# Replacements in a minibinder against an Escherichia DUF3168 protein

The target was a DUF3168 domain-containing protein from Escherichia.

Target sequence: MKLISNVKKSIMTVLNSFEPLTQRQTIGTGVKSFQLVSTVYNLNRQCFSSMDMMGDFTFDFIVSNIPGTVPVDYDDVVEHVLSNYSNVFRTNNIGVLSIEFENTSDNHDKTMGDMNTLLFRINITAIEK

Starting minibinder: SIFLFDFFLEYLKPTREEREEYIRAFKRFKREKAPKPRSPEELYEAIAEFLEEFVRKLLRRRQ

Computed backbone of the complex, before any changes:
Amino acid sequence: MKLISNVKKSIMTVLNSFEPLTQRQTIGTGVKSFQLVSTVYNLNRQCFSSMDMMGDFTFDFIVSNIPGTVPVDYDDVVEHVLSNYSNVFRTNNIGVLSIEFENTSDNHDKTMGDMNTLLFRINITAIEK
Amino acid sequence: SIFLFDFFLEYLKPTREEREEYIRAFKRFKREKAPKPRSPEELYEAIAEFLEEFVRKLLRRRQ
């Protein structure tokens, strides 16, 4: 079973396809990286019936912006994931039952040249096909 | 394909509030009903029943 690794791969693929990472003429918005800082998973007691094909996954991310650029908008990240996750997860044989976003922290250091960061959490309930 | 979150998003075009309501209802389903199935087929059936019930309630409210 590869549920854990495939879910992690899938969400990282979705995030790394976020358009501001690839281009912005003005350098107005530049995402330097999506850094996965925590992964918690629970294949939980639902698998007590010997069905280890469903799990809950919590991913904590830091989004680092390129200094001097416009900070990425949390809502744009959310809409990107919701609009683009389906084909990526399907390709990795993962059915997504829910995606929840929570606990945004938007820390902008306003000193010149400083990197801006966005902290957020994605909760995914997924089932292996 | 089973009753996936993308079907909910594409067919019902939910508002943010409706998505949040789905998430709360799905959390209840996971706690109360998802542990009872004894086979993949029973689990899929339970998920389908959850989605049908949620969709019915949503559509009734939209009237």

All structures and binding changes described here were computed, and none was observed experimentally.

## Round 1: F5Y/P37A

The binder's Phe5, in helix 1, lay along the target strand from Val96 to Ile99, with a main-chain hydrogen bond to Val96. Pro37, in a binder loop, had no lasting target contact. After F5Y/P37A, the binder was predicted to bind tighter, and this variant became the current lead.

Tyr5 kept the same contacts and Ala37 added none. Elsewhere, the binder's Leu9 reached target Leu82, while its Lys30 left target Met54. These shifts did not clearly explain the gain or assign it to either replacement.

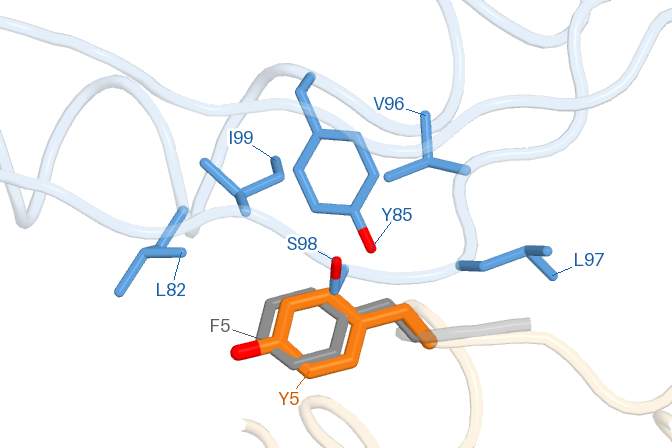
F5Y beside target Leu82, Tyr85 and Val96 to Ile99, with the old side chain gray, the new one orange and target residues blue. These views use one predicted model apiece and draw its polar contacts as dashes; a bond that most other predictions lack is treated as absent in the text.

## Round 2: Y5N/L9V/F26S

Tyr5 covered the target strand, Leu9 met the target helix at Leu82 and Tyr85, and Phe26, in binder helix 2, rested on target Leu97, Ser98 and Thr125. Carrying Y5N/L9V/F26S, the binder was modelled to bind far worse than the current lead.

It could no longer be placed reliably. All three side chains shrank and two became polar, probably removing too much hydrophobic surface.

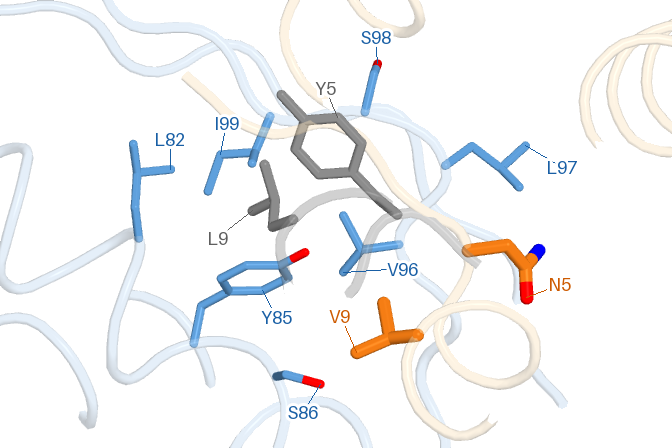
Y5N/L9V near target Leu82, Tyr85, Ser86 and Val96 to Ile99.

## Round 3: D6E/K30D

The binder's Asp6 formed a salt bridge with target Arg90 and hydrogen bonds with Tyr85 and Ser86. Its Lys30 paired with target Asp56 and hydrogen-bonded to Thr125. The D6E/K30D variant was computed to be by far the weaker binder.

No dependable pose emerged. Asp30 would face another carboxylate, and the longer Glu6 might overshoot its partners, but the two effects could not be separated.

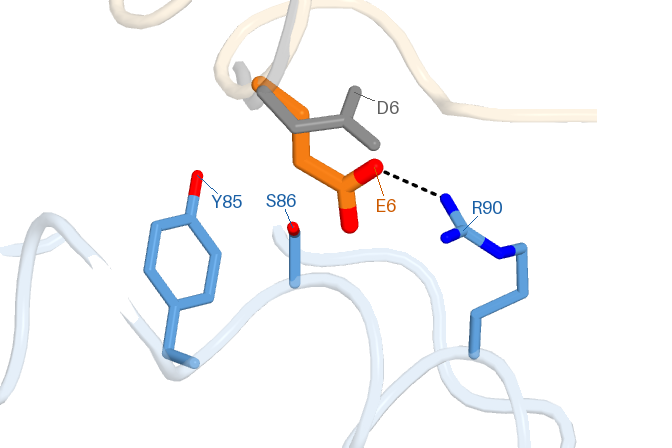
D6E with target Tyr85, Ser86 and Arg90.

## Round 4: F3Y

Phe3, early in binder helix 1, had no persistent hold on the target. Predicted affinity for the F3Y variant went up, and it became the current lead.

Tyr3 settled against target Arg90 and Gly95, perhaps because a ring with a polar tip suits a surface beside an arginine. The binder's Ile2 also reached target Ile127, and its Asp6 rearranged its bonding to Tyr85 and lost the hydrogen bond to Ser86.

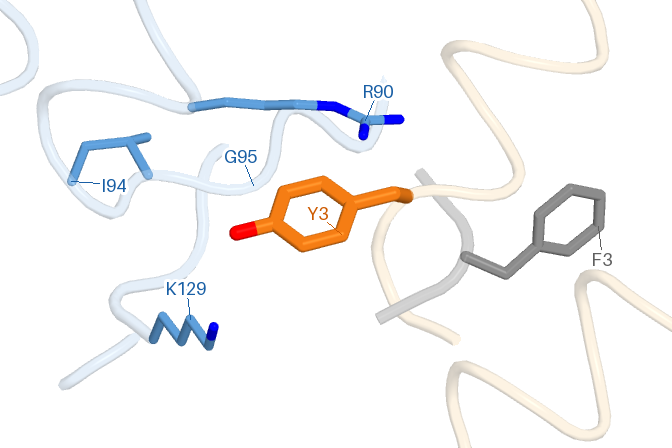
F3Y near target Arg90, Ile94, Gly95 and Lys129, with the old binder laid onto the new pose.

## Round 5: R38Y

The binder's loop residue Arg38 only grazed target Phe48. After R38Y, the binder was expected to bind as before, so the current lead stayed.

Tyr38 brushed target Cys47 instead, apparently trading one marginal contact for another.

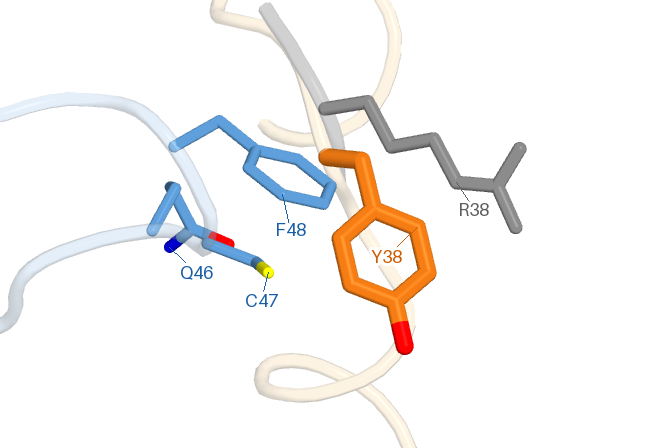
R38Y beside target Gln46, Cys47 and Phe48.

## Round 6: I23N

Ile23, in binder helix 2, leaned against target Glu100. With I23N, modelled binding resembled that of the current lead, and the replacement was not kept.

Asn23 still touched Glu100 and added a hydrogen bond to target Ser98. An amide suits these polar neighbours, but the bond may merely have repaid the cost of shedding water.

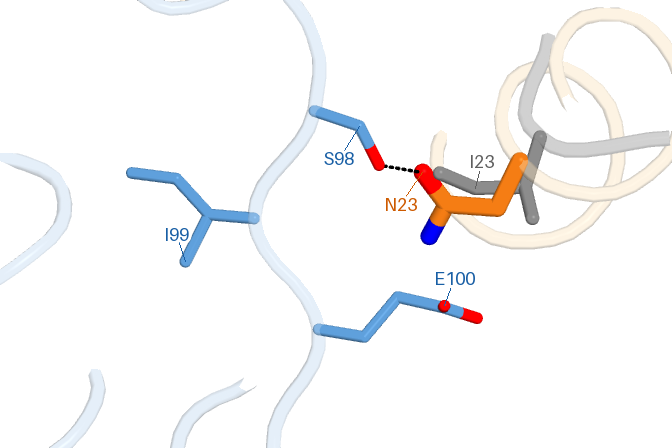
I23N next to target Ser98, Ile99 and Glu100.

## Round 7: E10K/P40R

The binder's Glu10 hydrogen-bonded to target Ser86, and Pro40, in helix 3, sat against target Phe48 and Met53. The E10K/P40R variant was predicted to be neither stronger nor weaker and was set aside.

Lys10 let go of the target, and Arg40 retained only Met53. The Ser86 bond seemed dispensable, as exposed hydrogen bonds often are.

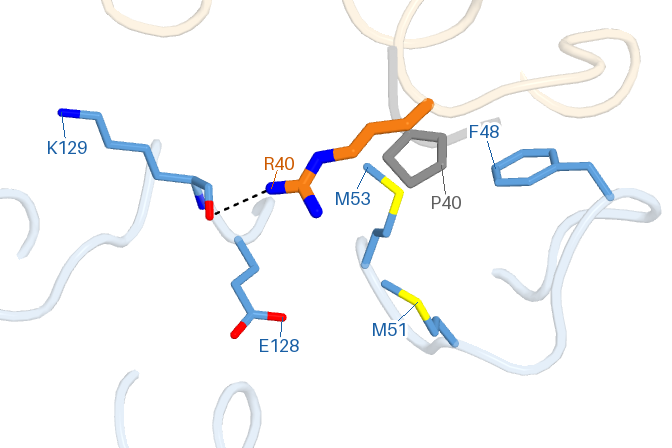
P40R among target Phe48, Met51, Met53, Glu128 and Lys129.

## Round 8: K30F/A34L

Lys30 touched target Met54 alongside its links to Asp56 and Thr125, while Ala34, also in binder helix 2, made no regular contact. Computed affinity for K30F/A34L went down.

Phe30 spread over target Asn44, Met54, Asp56 and Thr125, and Leu34 reached Met54. The added packing probably could not compensate for covering Asp56 without a charged partner. The binder's Tyr5 also lost a hydrogen bond that it made to the Ile99 backbone in the current lead.

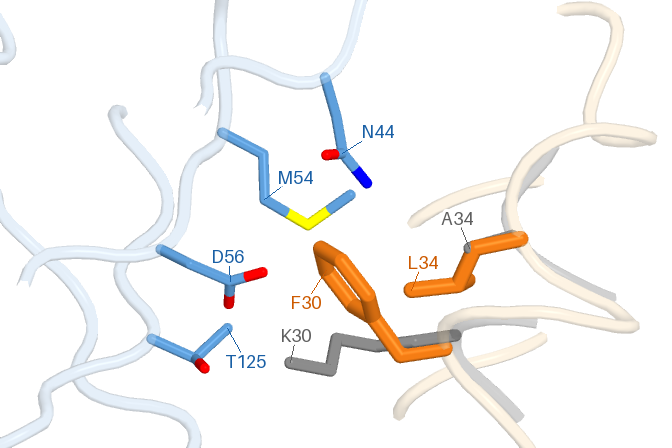
K30F/A34L with target Asn44, Met54, Asp56 and Thr125.

## Round 9: Y22E

The binder's Tyr22 hydrogen-bonded from helix 2 to the backbone of target Leu97. After Y22E, the binder was predicted to bind far more loosely.

This replacement alone left the binding mode uncertain. Glutamate is shorter, cannot normally donate a hydrogen bond, and would put a charge beside a hydrophobic residue. Losing the ring may also have loosened the binder's own helices.

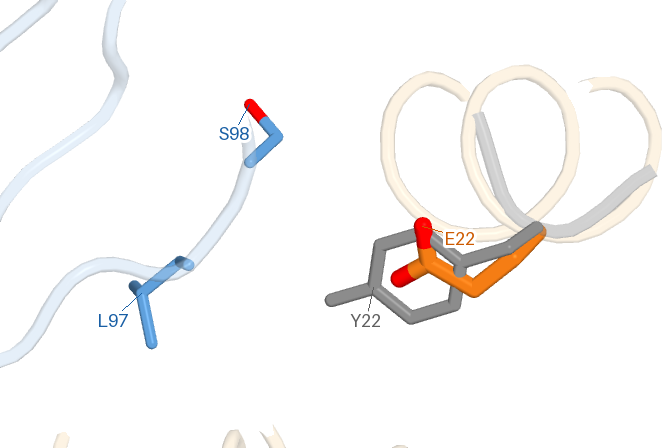
Y22E near target Leu97 and Ser98, with the variant laid onto the earlier design's pose.

## Round 10: Y5M/A34Q/A37D

Tyr5 lay against target Tyr85 and Val96 to Ser98 and bonded to the Ile99 backbone. The binder's Ala34 was free of the target, and its Ala37 skimmed Cys47 and Phe48. Carrying Y5M/A34Q/A37D, the binder was expected to bind far worse than the current lead.

No trustworthy complex resulted. Losing the flat ring at position 5 was a plausible cause, though the other replacements could have contributed.

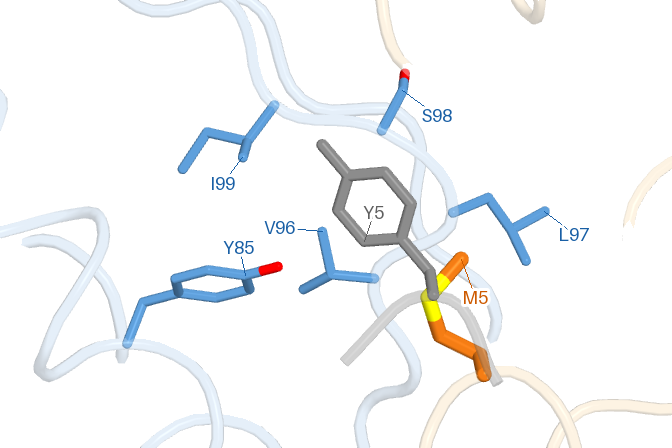
Y5M beside target Tyr85 and Val96 to Ile99.

## Round 11: Y11K/E20R/P40R

The binder's Tyr11 and Glu20 did not engage the target, while Pro40 touched Phe48 and Met53. The Y11K/E20R/P40R variant was modelled as neither stronger nor weaker, leaving the current lead in place.

Lys11 and Arg20 stayed unengaged. Arg40 kept Met53 and exchanged Phe48 for a hydrogen bond to the target's Lys129 backbone, apparently an even trade.

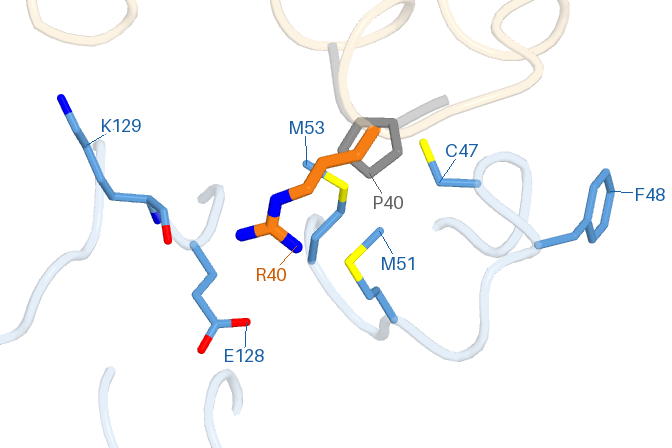
P40R near target Cys47, Phe48, Met53, Glu128 and Lys129.

## Round 12: E10K/I23N/F26L

In the binder, Glu10 bonded to target Ser86, Ile23 touched Glu100, and Phe26 covered Leu97, Ser98 and Thr125. Predicted affinity for E10K/I23N/F26L went up, and all three replacements passed into the current lead.

Lys10 made no lasting contact. Leu26 held Leu97 and Thr125 but released Ser98, and Asn23 hydrogen-bonded to both Ser98 and Glu100. The salt bridge to Glu100 passed from the binder's Lys27 to its Arg19. The smaller leucine may have let this polar network settle. Since I23N alone had changed little, the combination may have mattered, but F26L was never tried by itself.

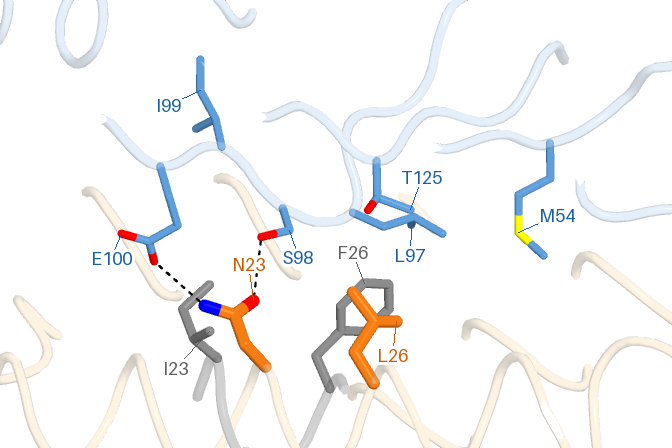
F26L/I23N with target Met54, Leu97 to Glu100 and Thr125.

## Round 13: L9M/E53G

The binder's Leu9 rested on target Tyr85, and its Glu53, in helix 3, lay clear of the interface. After L9M/E53G, computed binding was much as before, and neither replacement was kept.

Met9 lightly brushed target Leu82, Tyr85 and Ile99, while Gly53 remained uninvolved. A flexible hydrophobe of similar size seemed adequate at position 9.

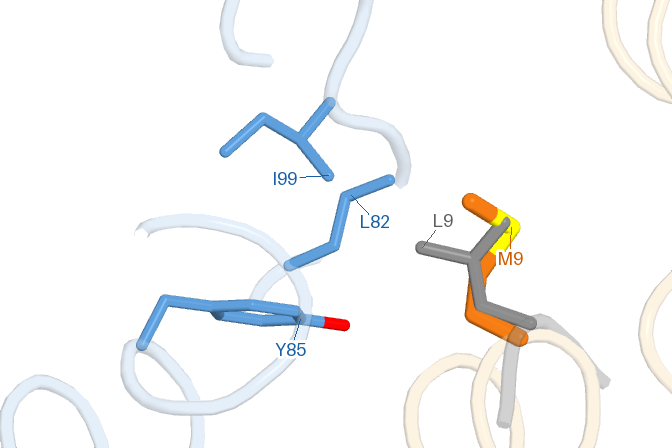
L9M among target Leu82, Tyr85 and Ile99.

## Round 14: P40R/E42D/E52R

Of these helix 3 residues, only Pro40 touched the target, at Met53. Carrying P40R/E42D/E52R, the binder was predicted to bind like the current lead, which was retained.

Arg40 contacted Phe48 as well as Met53, presumably through its aliphatic stem. Asp42 and Arg52 found no target partners.

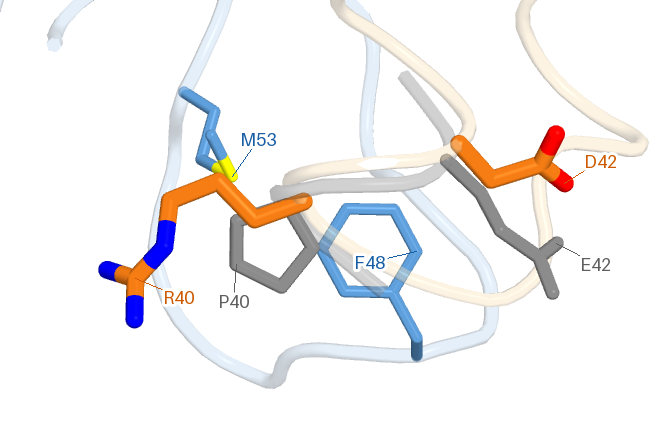
P40R/E42D near target Phe48 and Met53.

## Round 15: P40R

The binder's Pro40, resting on target Met53, was now replaced by itself. The P40R variant was expected to be neither stronger nor weaker and was not adopted.

Arg40 simply kept the Met53 contact, suggesting that either side chain supplied the little nonpolar surface needed there.

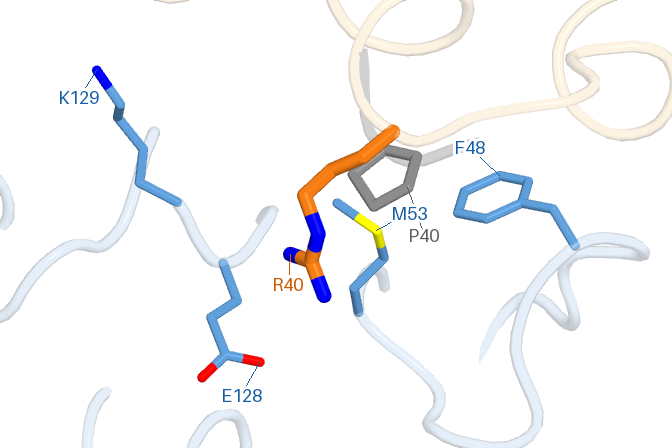
P40R with target Phe48, Met53, Glu128 and Lys129.

## Round 16: K33V/A48E

Neither Lys33 in binder helix 2 nor Ala48 in helix 3 held on to the target. Predicted affinity for K33V/A48E stayed about the same, as did the current lead.

The new side chains also remained outside the interface, which probably explained the indifference.

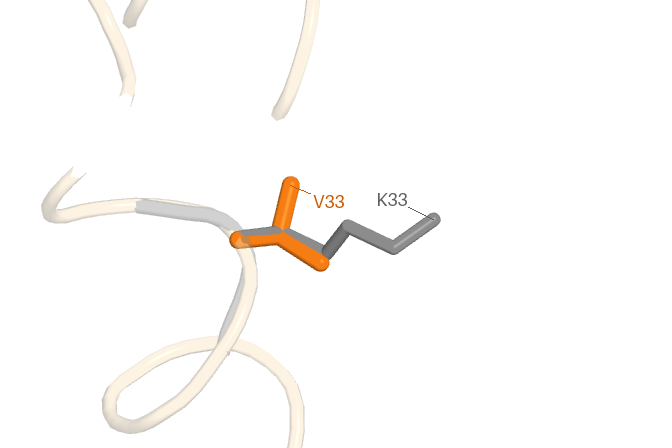
K33V, with no target residue close enough to be drawn.

## Round 17: P40R/E53G

The binder's Pro40 met target Met53, whereas its own Glu53 had no target partner. After P40R/E53G, modelled binding was essentially unchanged, and the pair was dropped.

Arg40 preserved the contact and Gly53 made none, consistent with the earlier tolerance of both replacements.

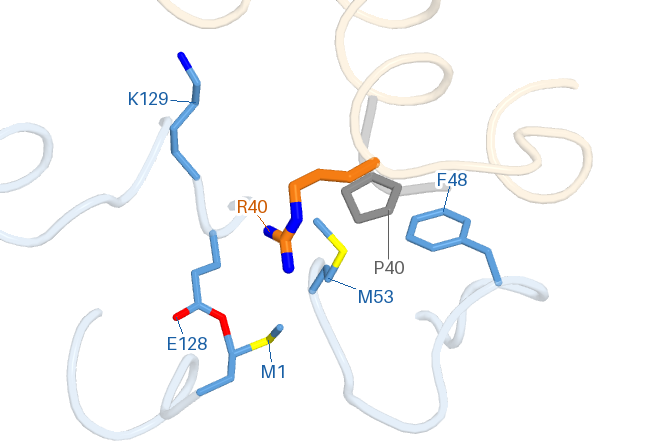
P40R near target Met1, Phe48, Met53, Glu128 and Lys129.

## Round 18: V55E

Val55, in binder helix 3, had no sustained contact with the target. Carrying V55E, the binder was computed to bind worse than the current lead.

Glu55 did not reach the target either, yet helix 1 contacts shifted: the binder's Tyr3 left target Gly95, and its Ile2 left Lys129. Direct contacts did not explain the loss. If Val55 helps hold the binder's helices together, a charge there could have disturbed them.

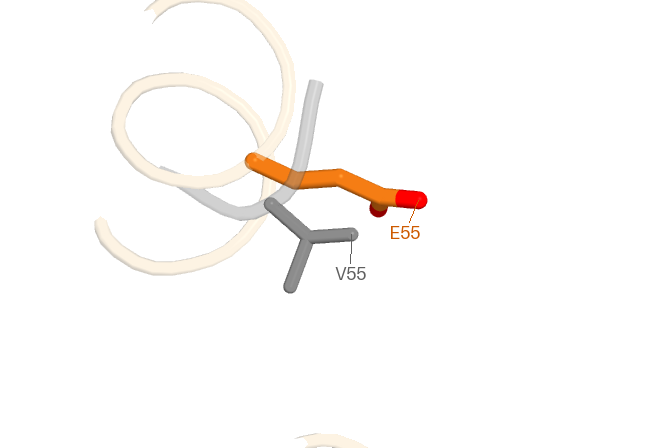
V55E, with no target residue near enough to appear.

## Round 19: P40R/E52R/E53G

The binder's Pro40 lay against target Met53, with its Glu52 and Glu53 off the interface. The P40R/E52R/E53G variant was predicted to be neither stronger nor weaker and was not taken forward.

Arg40 touched Phe48 and Met53, the other two stayed unengaged, and the binder's Lys30 reached target Thr125. These small additions apparently counted for little.

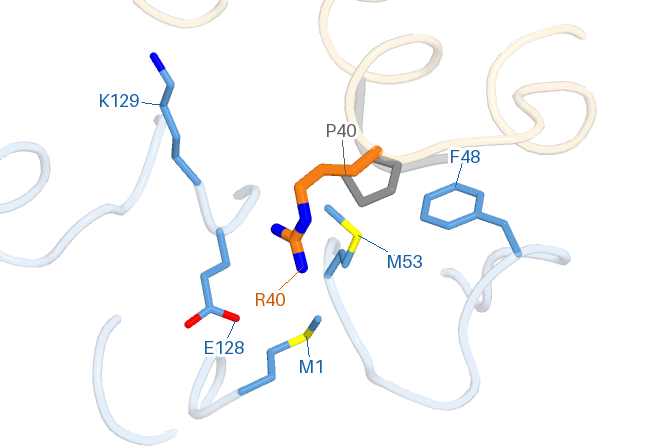
P40R beside target Met1, Phe48, Met53, Glu128 and Lys129.

## The design with F3Y/F5Y/E10K/I23N/F26L/P37A

The best design came from round 12 and included the replacements from rounds 1 and 4. It was predicted to bind far better than the starting minibinder, with a confidently modelled interface.

Final sequence: SIYLYDFFLKYLKPTREEREEYNRALKRFKREKAPKARSPEELYEAIAEFLEEFVRKLLRRRQ

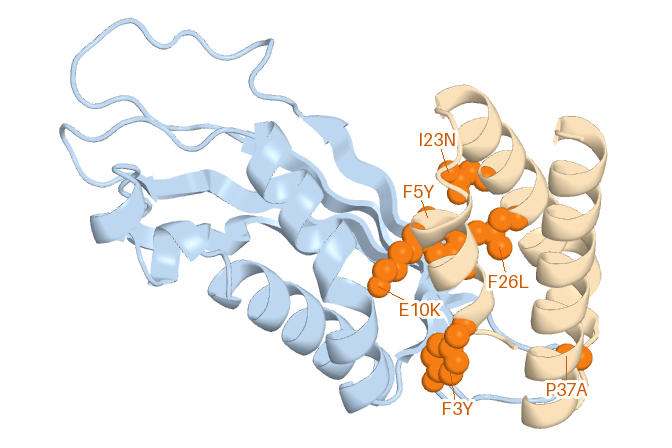
The whole final complex, with the target pale blue, the binder pale orange and side chains that differ from the start as orange spheres.

## What the predictions favor for this target

The predictions favored a binder built around the target strand from Gly95 to Glu100. That meant tyrosine at binder position 3 against Arg90 and Gly95, an aromatic ring along the strand at 5, and Tyr22 bonding to the Leu97 backbone. Hydrophobic Leu26 and Ile47 covered target Leu97, and leucine or methionine served at binder position 9 beside Tyr85. The binder's Leu43 and Tyr44 extended the interface to target Ile127, though they and Ile47 were never varied.

Around this core, the predictions favored complementary polar groups: binder Asp6 for target Arg90, Lys30 for Asp56, Arg19 for Glu100, and Asn23, alongside Leu26, for Ser98 and Glu100. Binder positions 10, 38 and 40 tolerated the replacements tried without clear benefit of their own.

The clearest things to avoid were glutamate at binder positions 22 and 55. Variants that removed the ring at 5 or the positive charge at 30 also lost predicted affinity, although those replacements always came with others.